# An antibody Fv against a Leptospira metal-sulfur cluster biosynthetic enzyme

The binder covers a surface formed by the target's N-terminal stretch, part of its β-sheet, and a loop and helix toward its C-terminus. The target is a metal-sulfur cluster biosynthetic enzyme from Leptospira, or possibly one domain of it. All structures here are models, and the binding effects estimated from them have not been tested in the laboratory.

Target sequence: MDLFNPKERQIYEELKHVIEPKIKMSVIDLGLVYNIKVEKYSAKIEITLPSLASPFGEYLQEEIRNRILLISGIKIVQTQVVWFPRWNFDLMAGENSKNKLGIYY

Starting Fv: VH: QVQLVESGGGLVQPGGSLRLSCAASGLTLRRYLMNWVRQAPGKGLEWVSVILGDDETYYADSVKGRFTISRHNSKNTLYLEMNSLRPEDTAVYYCARNARVKLRVLDVWGQGTTVTVSS VL: DIQLTQSPSSLSASVGDRVTITCQASQDIDDDLNWYQQKPGKAPKLLIYDATNLVTGVPSRFSASGSGTDFTFTISSLQPEDIATYYCQHLLFTGSYYVTFGGGTKVEIK

The predicted pose of the binder on its target:
Amino acid sequence: MDLFNPKERQIYEELKHVIEPKIKMSVIDLGLVYNIKVEKYSAKIEITLPSLASPFGEYLQEEIRNRILLISGIKIVQTQVVWFPRWNFDLMAGENSKNKLGIYY
Amino acid sequence: QVQLVESGGGLVQPGGSLRLSCAASGLTLRRYLMNWVRQAPGKGLEWVSVILGDDETYYADSVKGRFTISRHNSKNTLYLEMNSLRPEDTAVYYCARNARVKLRVLDVWGQGTTVTVSS
Amino acid sequence: DIQLTQSPSSLSASVGDRVTITCQASQDIDDDLNWYQQKPGKAPKLLIYDATNLVTGVPSRFSASGSGTDFTFTISSLQPEDIATYYCQHLLFTGSYYVTFGGGTKVEIK
Repeated sequence: MDLFNPKERQIYEELKHVIEPKIKMSVIDLGLVYNIKVEKYSAKIEITLPSLASPFGEYLQEEIRNRILLISGIKIVQTQVVWFPRWNFDLMAGENSKNKLGIYY
Repeated sequence: QVQLVESGGGLVQPGGSLRLSCAASGLTLRRYLMNWVRQAPGKGLEWVSVILGDDETYYADSVKGRFTISRHNSKNTLYLEMNSLRPEDTAVYYCARNARVKLRVLDVWGQGTTVTVSS
Repeated sequence: DIQLTQSPSSLSASVGDRVTITCQASQDIDDDLNWYQQKPGKAPKLLIYDATNLVTGVPSRFSASGSGTDFTFTISSLQPEDIATYYCQHLLFTGSYYVTFGGGTKVEIK
């Protein structure tokens, strides 16, 4: 089932290239993106972070905004960090990712 | 290809217990928020419970303390353990998942399993 | 808690008629409202998400509008296969979790 209008689909594909710097996986693959909405020229992106202590929140938001602003027909990009529901490893990476994520956060 | 299939429904007396299962194919359950939703005969949809990615759980007030949602990740199966059943628990029970990048949307539903609580 | 009041509870219309269903939220929910179709004996099926967006593959005779507290679902030309009950739905994600459905609107053909 495709829950994206054409612009939302384009944003989703761009976000596959936004890499969380410590884990080295995209924000899409990590399940850090909770919502993508586009209405006319405005995009709203909800993301979470692997922990409250993550130093990359501003970086990820800026990287998302910069990539999405390059999409034709998008003029405004709003990013929001949300903390509910809590993100966890089992959403994304299975057993082997515990070693990668638990050590670095 | 993506499919949810509920089972374990049946006839049970008031005060009894029953465990429902929801088997998933074409998706990995642990990667989704998972819900139970029920529908009494001739009535509307009523949300029952959710299990979050970190196994935190929430329940409707009508079932809190009596029902337990859980999952077994290696079996790719969601469960609803129902205790102290009442006639008003009679319903078709559906499992449903939240979409990943549209978390407020329940995009895939099972076909339902019927629970009848009657003397 | 947010309540969804859906109207009417049932309706009967002829093939080709325009059908309109309303859903009113007890407080402002922006565009966080979805619409589901449930045919007799079947599971609910998502038709519309985020108040106005039609799911791919759903016929164009289905549409919806609204934001805030007042939402409308429309079938522009009722077809025999549209006999179903329709539900609006909201999901609260504010420090807690619950799903609210409207009471449903049963649509029948005269």

Binder residues carry H: (heavy chain) or L: (light chain), and target residues have no prefix. Numbering is sequential along each chain. Each candidate is made from, and compared with, the template, which is the best design so far.

## The sheet and its neighboring loop

What does H:L52→I/H:L103→R/H:R104→K do?

Result: It is predicted to impair binding greatly. In CDR-H3, H:L103 makes a backbone hydrogen bond with Y34 and packs against Y34 and P85, whereas arginine keeps only the Y34 packing. The shorter lysine loses H:R104's salt bridge to E46. H:I52, in CDR-H2, keeps F84 and adds P85. The CDR-H3 losses are plausible causes, though no substitution is isolated.

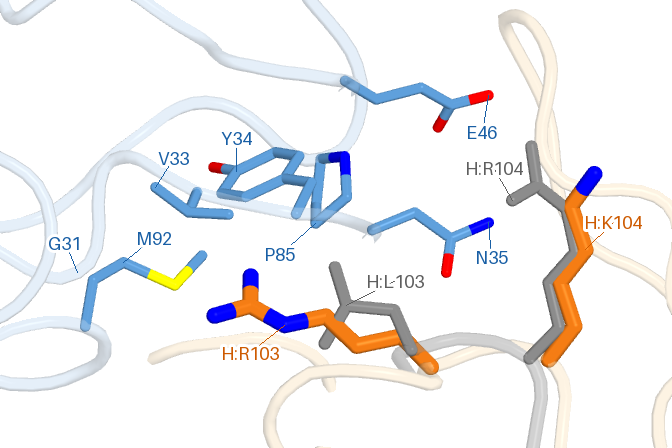
H:L103→R/H:R104→K near Y34, E46 and P85, with old side chains gray, new ones orange and target residues blue. Throughout, dashed lines are the polar contacts of just the one model drawn; the text follows the consensus of the predictions, so the two can differ.

How does H:L33→M fare in CDR-H1?

Result: Predicted binding is essentially unchanged. Leucine only grazes P85, and the longer, flexible methionine rests against it, apparently to little benefit. The template stays.

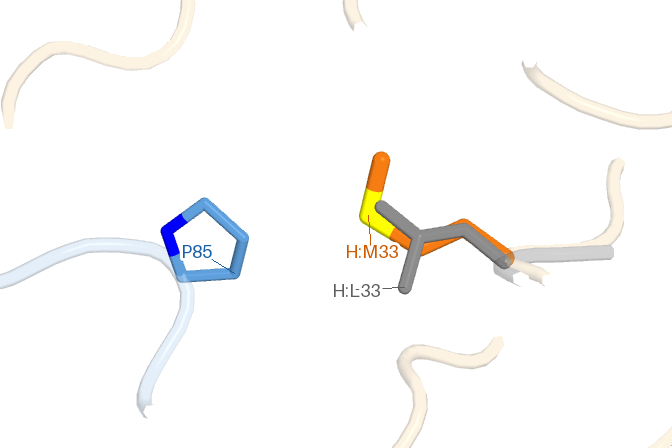
H:L33→M beside P85.

What happens with L:D31→Y in CDR-L1?

Result: The model predicts about the same binding. Aspartate packs against K37 and forms a salt bridge with it, while tyrosine lies against E39 instead. That salt bridge seems dispensable, or the new packing offsets it.

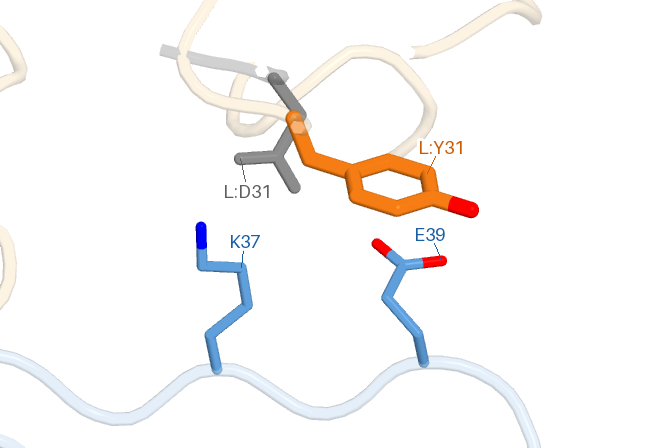
L:D31→Y with K37 and E39.

Does L:G95→N matter in CDR-L3?

Result: No appreciable change in binding is predicted. Both glycine and asparagine merely brush F84, so the added amide finds no partner on the target.

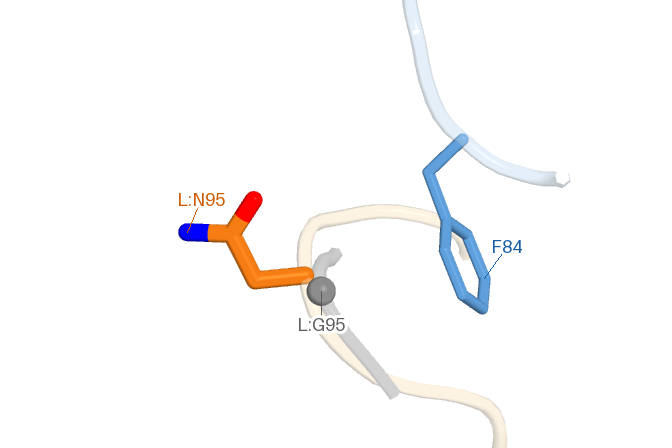
L:G95→N near F84.

## The heavy-chain loops and their surroundings

What follows from H:R31→F/H:Y32→T/H:V101→L?

Result: Together they are predicted to impair binding. In CDR-H1, phenylalanine keeps arginine's packing on L91 and adds K98, while threonine loses tyrosine's faint touch on L91. In CDR-H3, leucine keeps F4, trades packing on I36 for a backbone hydrogen bond, and reaches Y12 and V33. H:R30 now sits near the similarly charged K98, which may cost something, but the contacts reveal no clear cause.

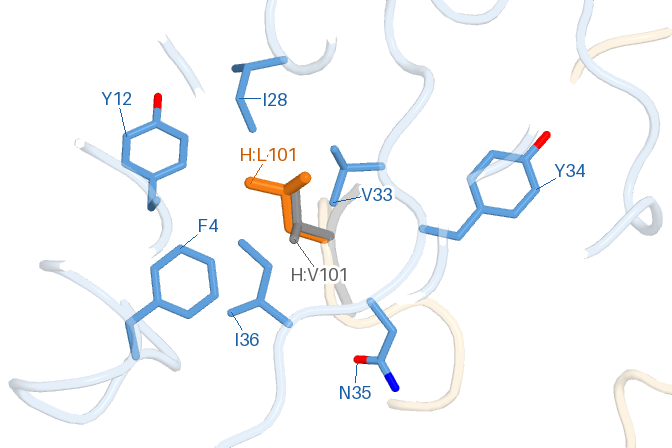
H:V101→L among F4, Y12, V33 and I36.

How does H:Y58→R/H:L103→Y/L:N53→G compare?

Result: This candidate is predicted to impair binding. Replacing the CDR-H2 tyrosine with arginine leaves only a glancing contact with F84. H:Y103 keeps Y34 and P85 and adds M92, but lacks the backbone hydrogen bond to Y34. Glycine in CDR-L2 drops a marginal contact with N5. Losing the aromatic packing or the backbone bond could account for the decline.

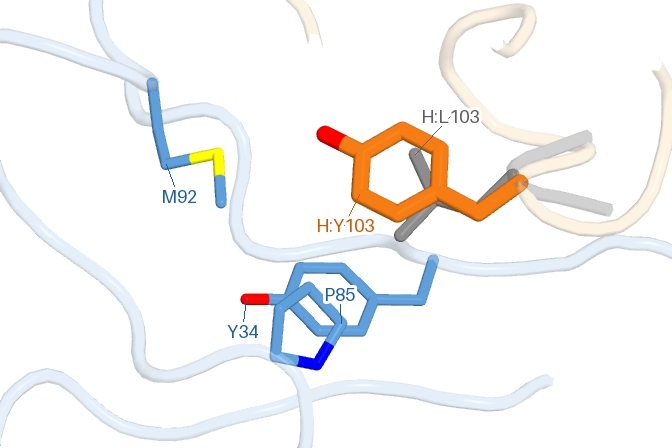
H:L103→Y with Y34, P85 and M92.

What is the effect of H:D107→N in CDR-H3?

Result: Modeled binding holds steady. Aspartate skims M1 and L3, whereas neutral asparagine packs against L3, and H:R31 picks up A93. The negative charge appears unimportant here.

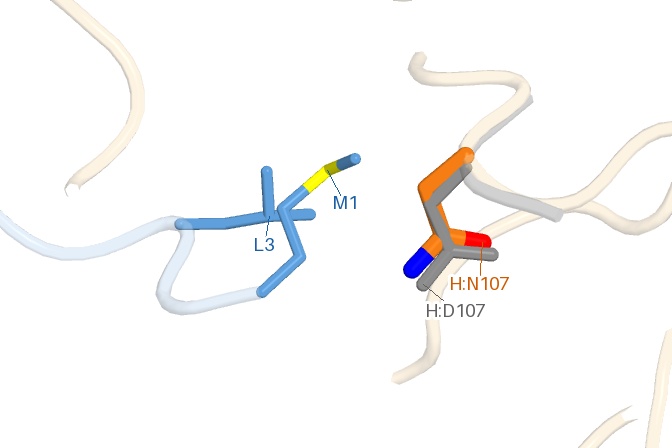
H:D107→N beside M1 and L3.

What about L:L91→I in CDR-L3?

Result: It is predicted to improve binding, and this candidate becomes the template. Neither leucine nor isoleucine touches the target consistently, so direct contacts do not explain the gain. The β-branched side chain might influence how nearby loops sit.

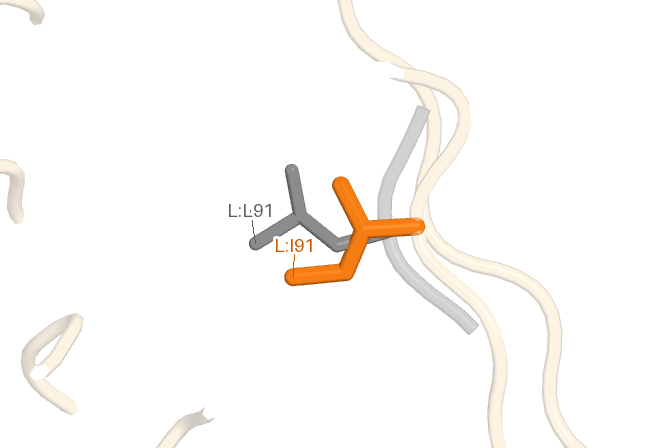
L:L91→I, with no target residue close enough to draw.

How does CDR-H3 respond to H:R100→V/H:V101→F/H:L103→P?

Result: These substitutions are predicted to impair binding severely. H:R100 hydrogen-bonds to the backbone of L91 and M92 and packs against M92, and valine does neither. Proline, which has no backbone NH, loses the bond to Y34 and the packing on Y34 and P85, meeting N35 instead. Phenylalanine extends beyond F4 and I36 to Y12, I28 and V33 and gains a backbone bond to I36. That broader contact seems unable to make up for the losses on either side.

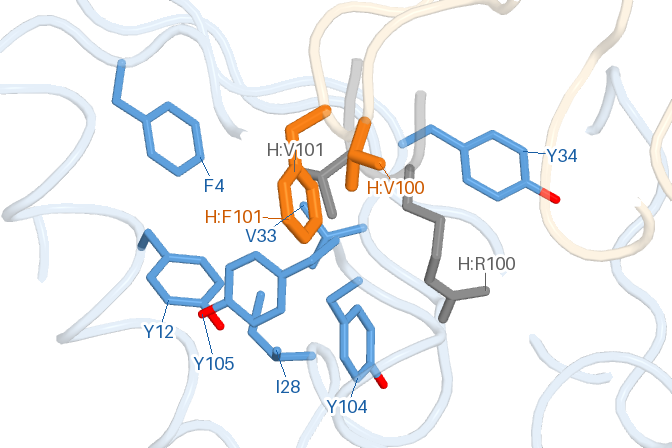
H:R100→V/H:V101→F with F4, Y12, I28, V33 and Y34.

What comes of H:R31→G/H:L33→F/H:D54→S?

Result: The combination is predicted to impair binding. In the current template, H:R31 hydrogen-bonds to the A93 backbone and packs against G94, while glycine makes a backbone bond to L91 instead. Phenylalanine shifts the H:33 contact from L91 to P85, which H:L103 stops packing against. Serine in CDR-H2 gives up a salt bridge to R86, although H:E56 forms one. Any of these rearrangements could contribute.

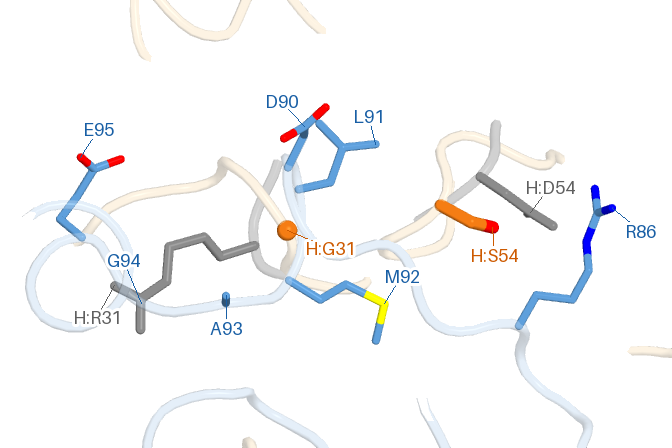
H:R31→G/H:D54→S near R86, L91, A93 and G94.

How does H:T28→Q/H:R100→S/H:V105→F fare?

Result: It is predicted to impair binding greatly, and the model cannot place this candidate reliably, so its contacts are unknown. In the template, H:T28 in CDR-H1 has no stable contact, H:R100 grips the L91–M92 backbone, and H:V105 rests against L3. Serine may be too short for that grip, or phenylalanine too bulky for its site.

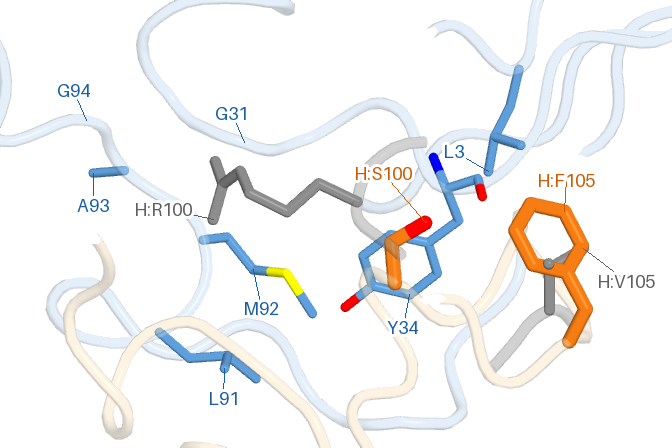
H:R100→S/H:V105→F laid onto the template's pose, near L3, L91 and M92.

## Around K37 and the edges of the site

What does L:D32→Y do in CDR-L1?

Result: Binding is predicted to stay about level, so the template keeps aspartate. Tyrosine replaces the salt bridge to K37 with packing against it and hydrogen bonds to N35 and K37. L:D30 takes up a salt bridge to K37, which may help balance the exchange.

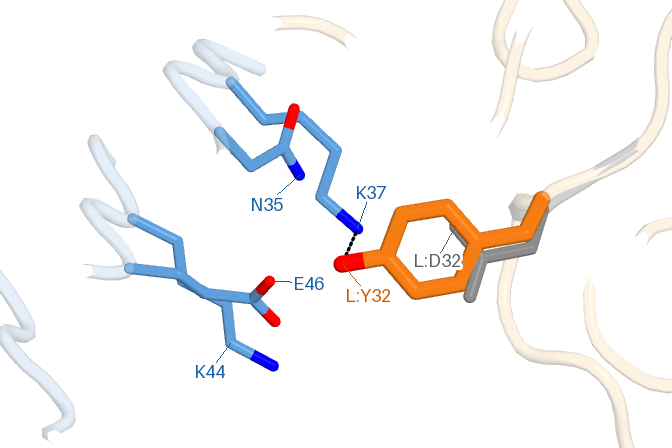
L:D32→Y with N35, K37, K44 and E46.

How does L:G95→N behave now that the template carries L:I91?

Result: Again, predicted binding hardly moves. Asparagine, like glycine, stays at the fringe of F84.

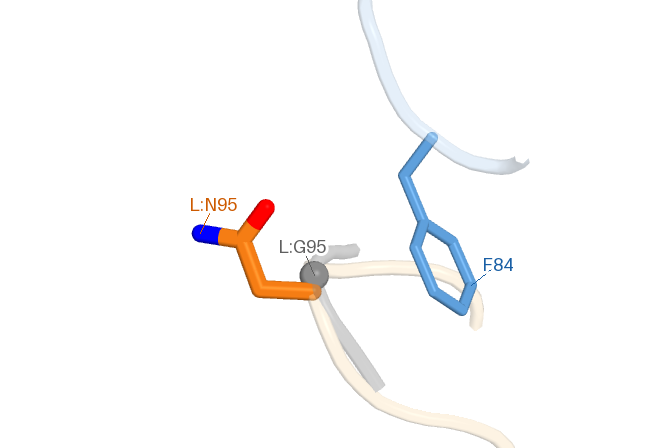
L:G95→N beside F84.

What happens with H:R30→Y/H:R104→I/L:D31→E?

Result: This set is predicted to impair binding sharply. Tyrosine reduces H:R30's packing on D90 to light contact with D90, L91 and K98. Isoleucine cannot form H:R104's salt bridge to E46 and loses steady contact with the target. Glutamate keeps the K37 salt bridge but not the packing. Since L:D31 tolerates tyrosine, the heavy-chain substitutions seem likelier causes.

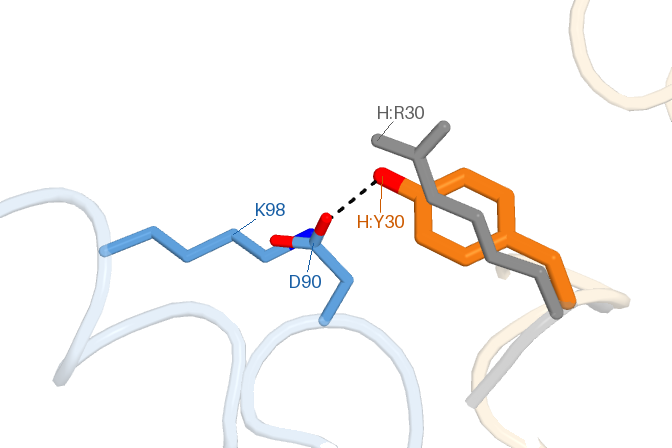
H:R30→Y near D90 and K98.

## Y34 and the F84–P85 loop

What is the effect of H:L103→V on its own?

Result: Removing just one methylene group is predicted to impair binding greatly. Valine keeps the backbone bond and packing with Y34 but falls short of P85, which H:L33 now meets. Hydrogen bonds from H:R100 to M92 and from L:Y49 to F4 also disappear. Leucine appears to fit especially well, since none of the replacements tried keeps both the Y34 bond and the P85 packing.

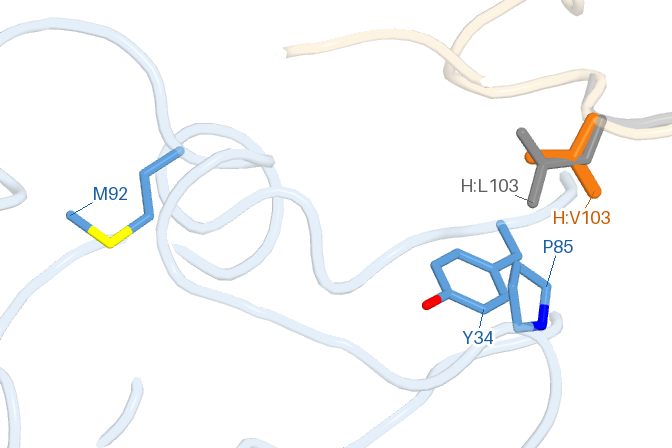
H:L103→V with Y34, P85 and M92.

How does L:F93→M fare in CDR-L3?

Result: The substitution is predicted to improve binding and is carried forward in the template. Phenylalanine packs against F84 and P85, whereas methionine only brushes them. The reduced contact does not itself explain the gain, though a flexible side chain might ease crowding.

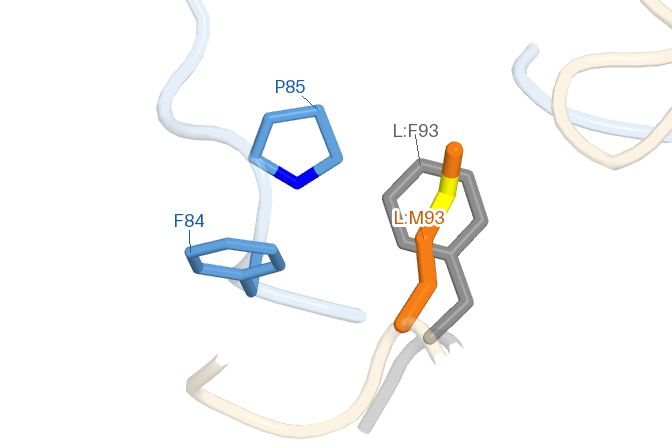
L:F93→M beside F84 and P85.

What follows from H:G53→Y/L:D32→Y/L:Y49→L?

Result: Together they are predicted to improve binding, and all three enter the template. In CDR-H2, glycine only skirts N88, D90 and L91, while tyrosine packs against Y34, P85 and L91. L:Y32 trades the K37 salt bridge for packing. Leucine at framework position L:49 loses tyrosine's hydrogen bonds to the L3–N5 backbone and only grazes L3. The new ring at H:53 is a plausible source of the gain, especially as L:D32→Y alone is neutral on an earlier template, but no candidate isolates it.

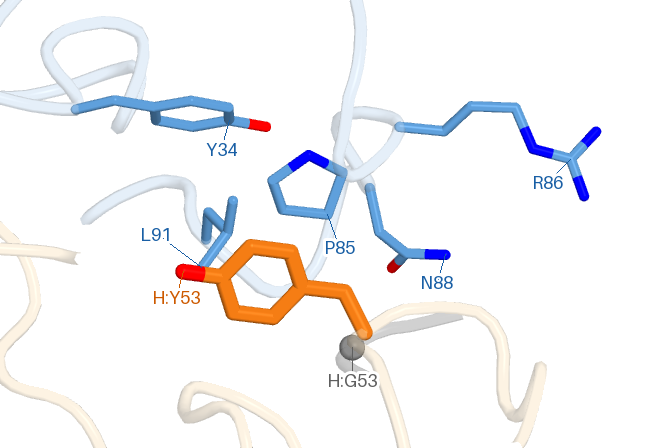
H:G53→Y among Y34, P85, R86, N88 and L91.

## The complete interface

The best design carries H:G53→Y/L:D32→Y/L:Y49→L/L:L91→I/L:F93→M. It is predicted to bind far better than the starting Fv, and its interface is modeled with confidence.

Final Fv: VH: QVQLVESGGGLVQPGGSLRLSCAASGLTLRRYLMNWVRQAPGKGLEWVSVILYDDETYYADSVKGRFTISRHNSKNTLYLEMNSLRPEDTAVYYCARNARVKLRVLDVWGQGTTVTVSS VL: DIQLTQSPSSLSASVGDRVTITCQASQDIDDYLNWYQQKPGKAPKLLILDATNLVTGVPSRFSASGSGTDFTFTISSLQPEDIATYYCQHILMTGSYYVTFGGGTKVEIK

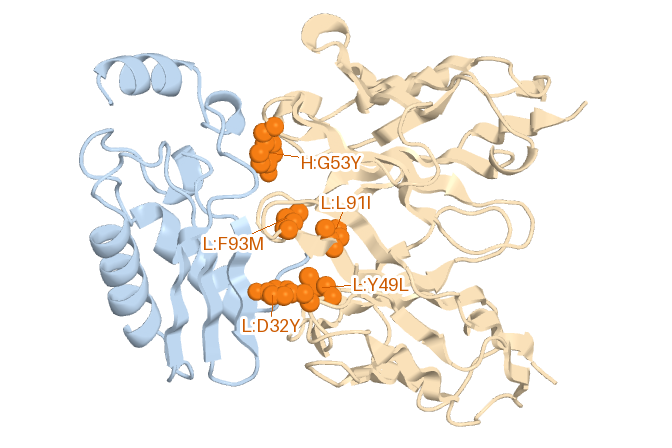
The final complex, with the target pale blue, the binder pale orange and side chains that differ from the start shown as orange spheres.

The predictions favor keeping the center of CDR-H3 intact. The clearest preference is for leucine at H:103, spanning Y34 and P85 while its backbone bonds to Y34. Around it, they favor arginine at H:100 to reach the L91 backbone, a compact valine at H:101 against F4 and I36, and arginine at H:104 to pair with E46, although these positions are only tested in combinations. H:K102 pairs with E8 and is never varied.

Around F84, P85 and L91, the favored design supplies hydrophobic and aromatic side chains, including H:L52, H:Y53, H:Y58 and L:Y97, with flexible methionine preferred to phenylalanine at L:93. Isoleucine is favored at L:91 without any steady target contact. At the rim, H:R30 pairs with D90, and H:D54 and H:E56 pair with R86. K37 appears tolerant, accepting the loss of a salt bridge from either L:31 or L:32.

The predictions argue against shortening or otherwise replacing H:L103, and against combinations that remove the CDR-H3 arginines. Extra contact alone, as seen with larger residues at H:33 and H:101, is no assurance of better predicted binding.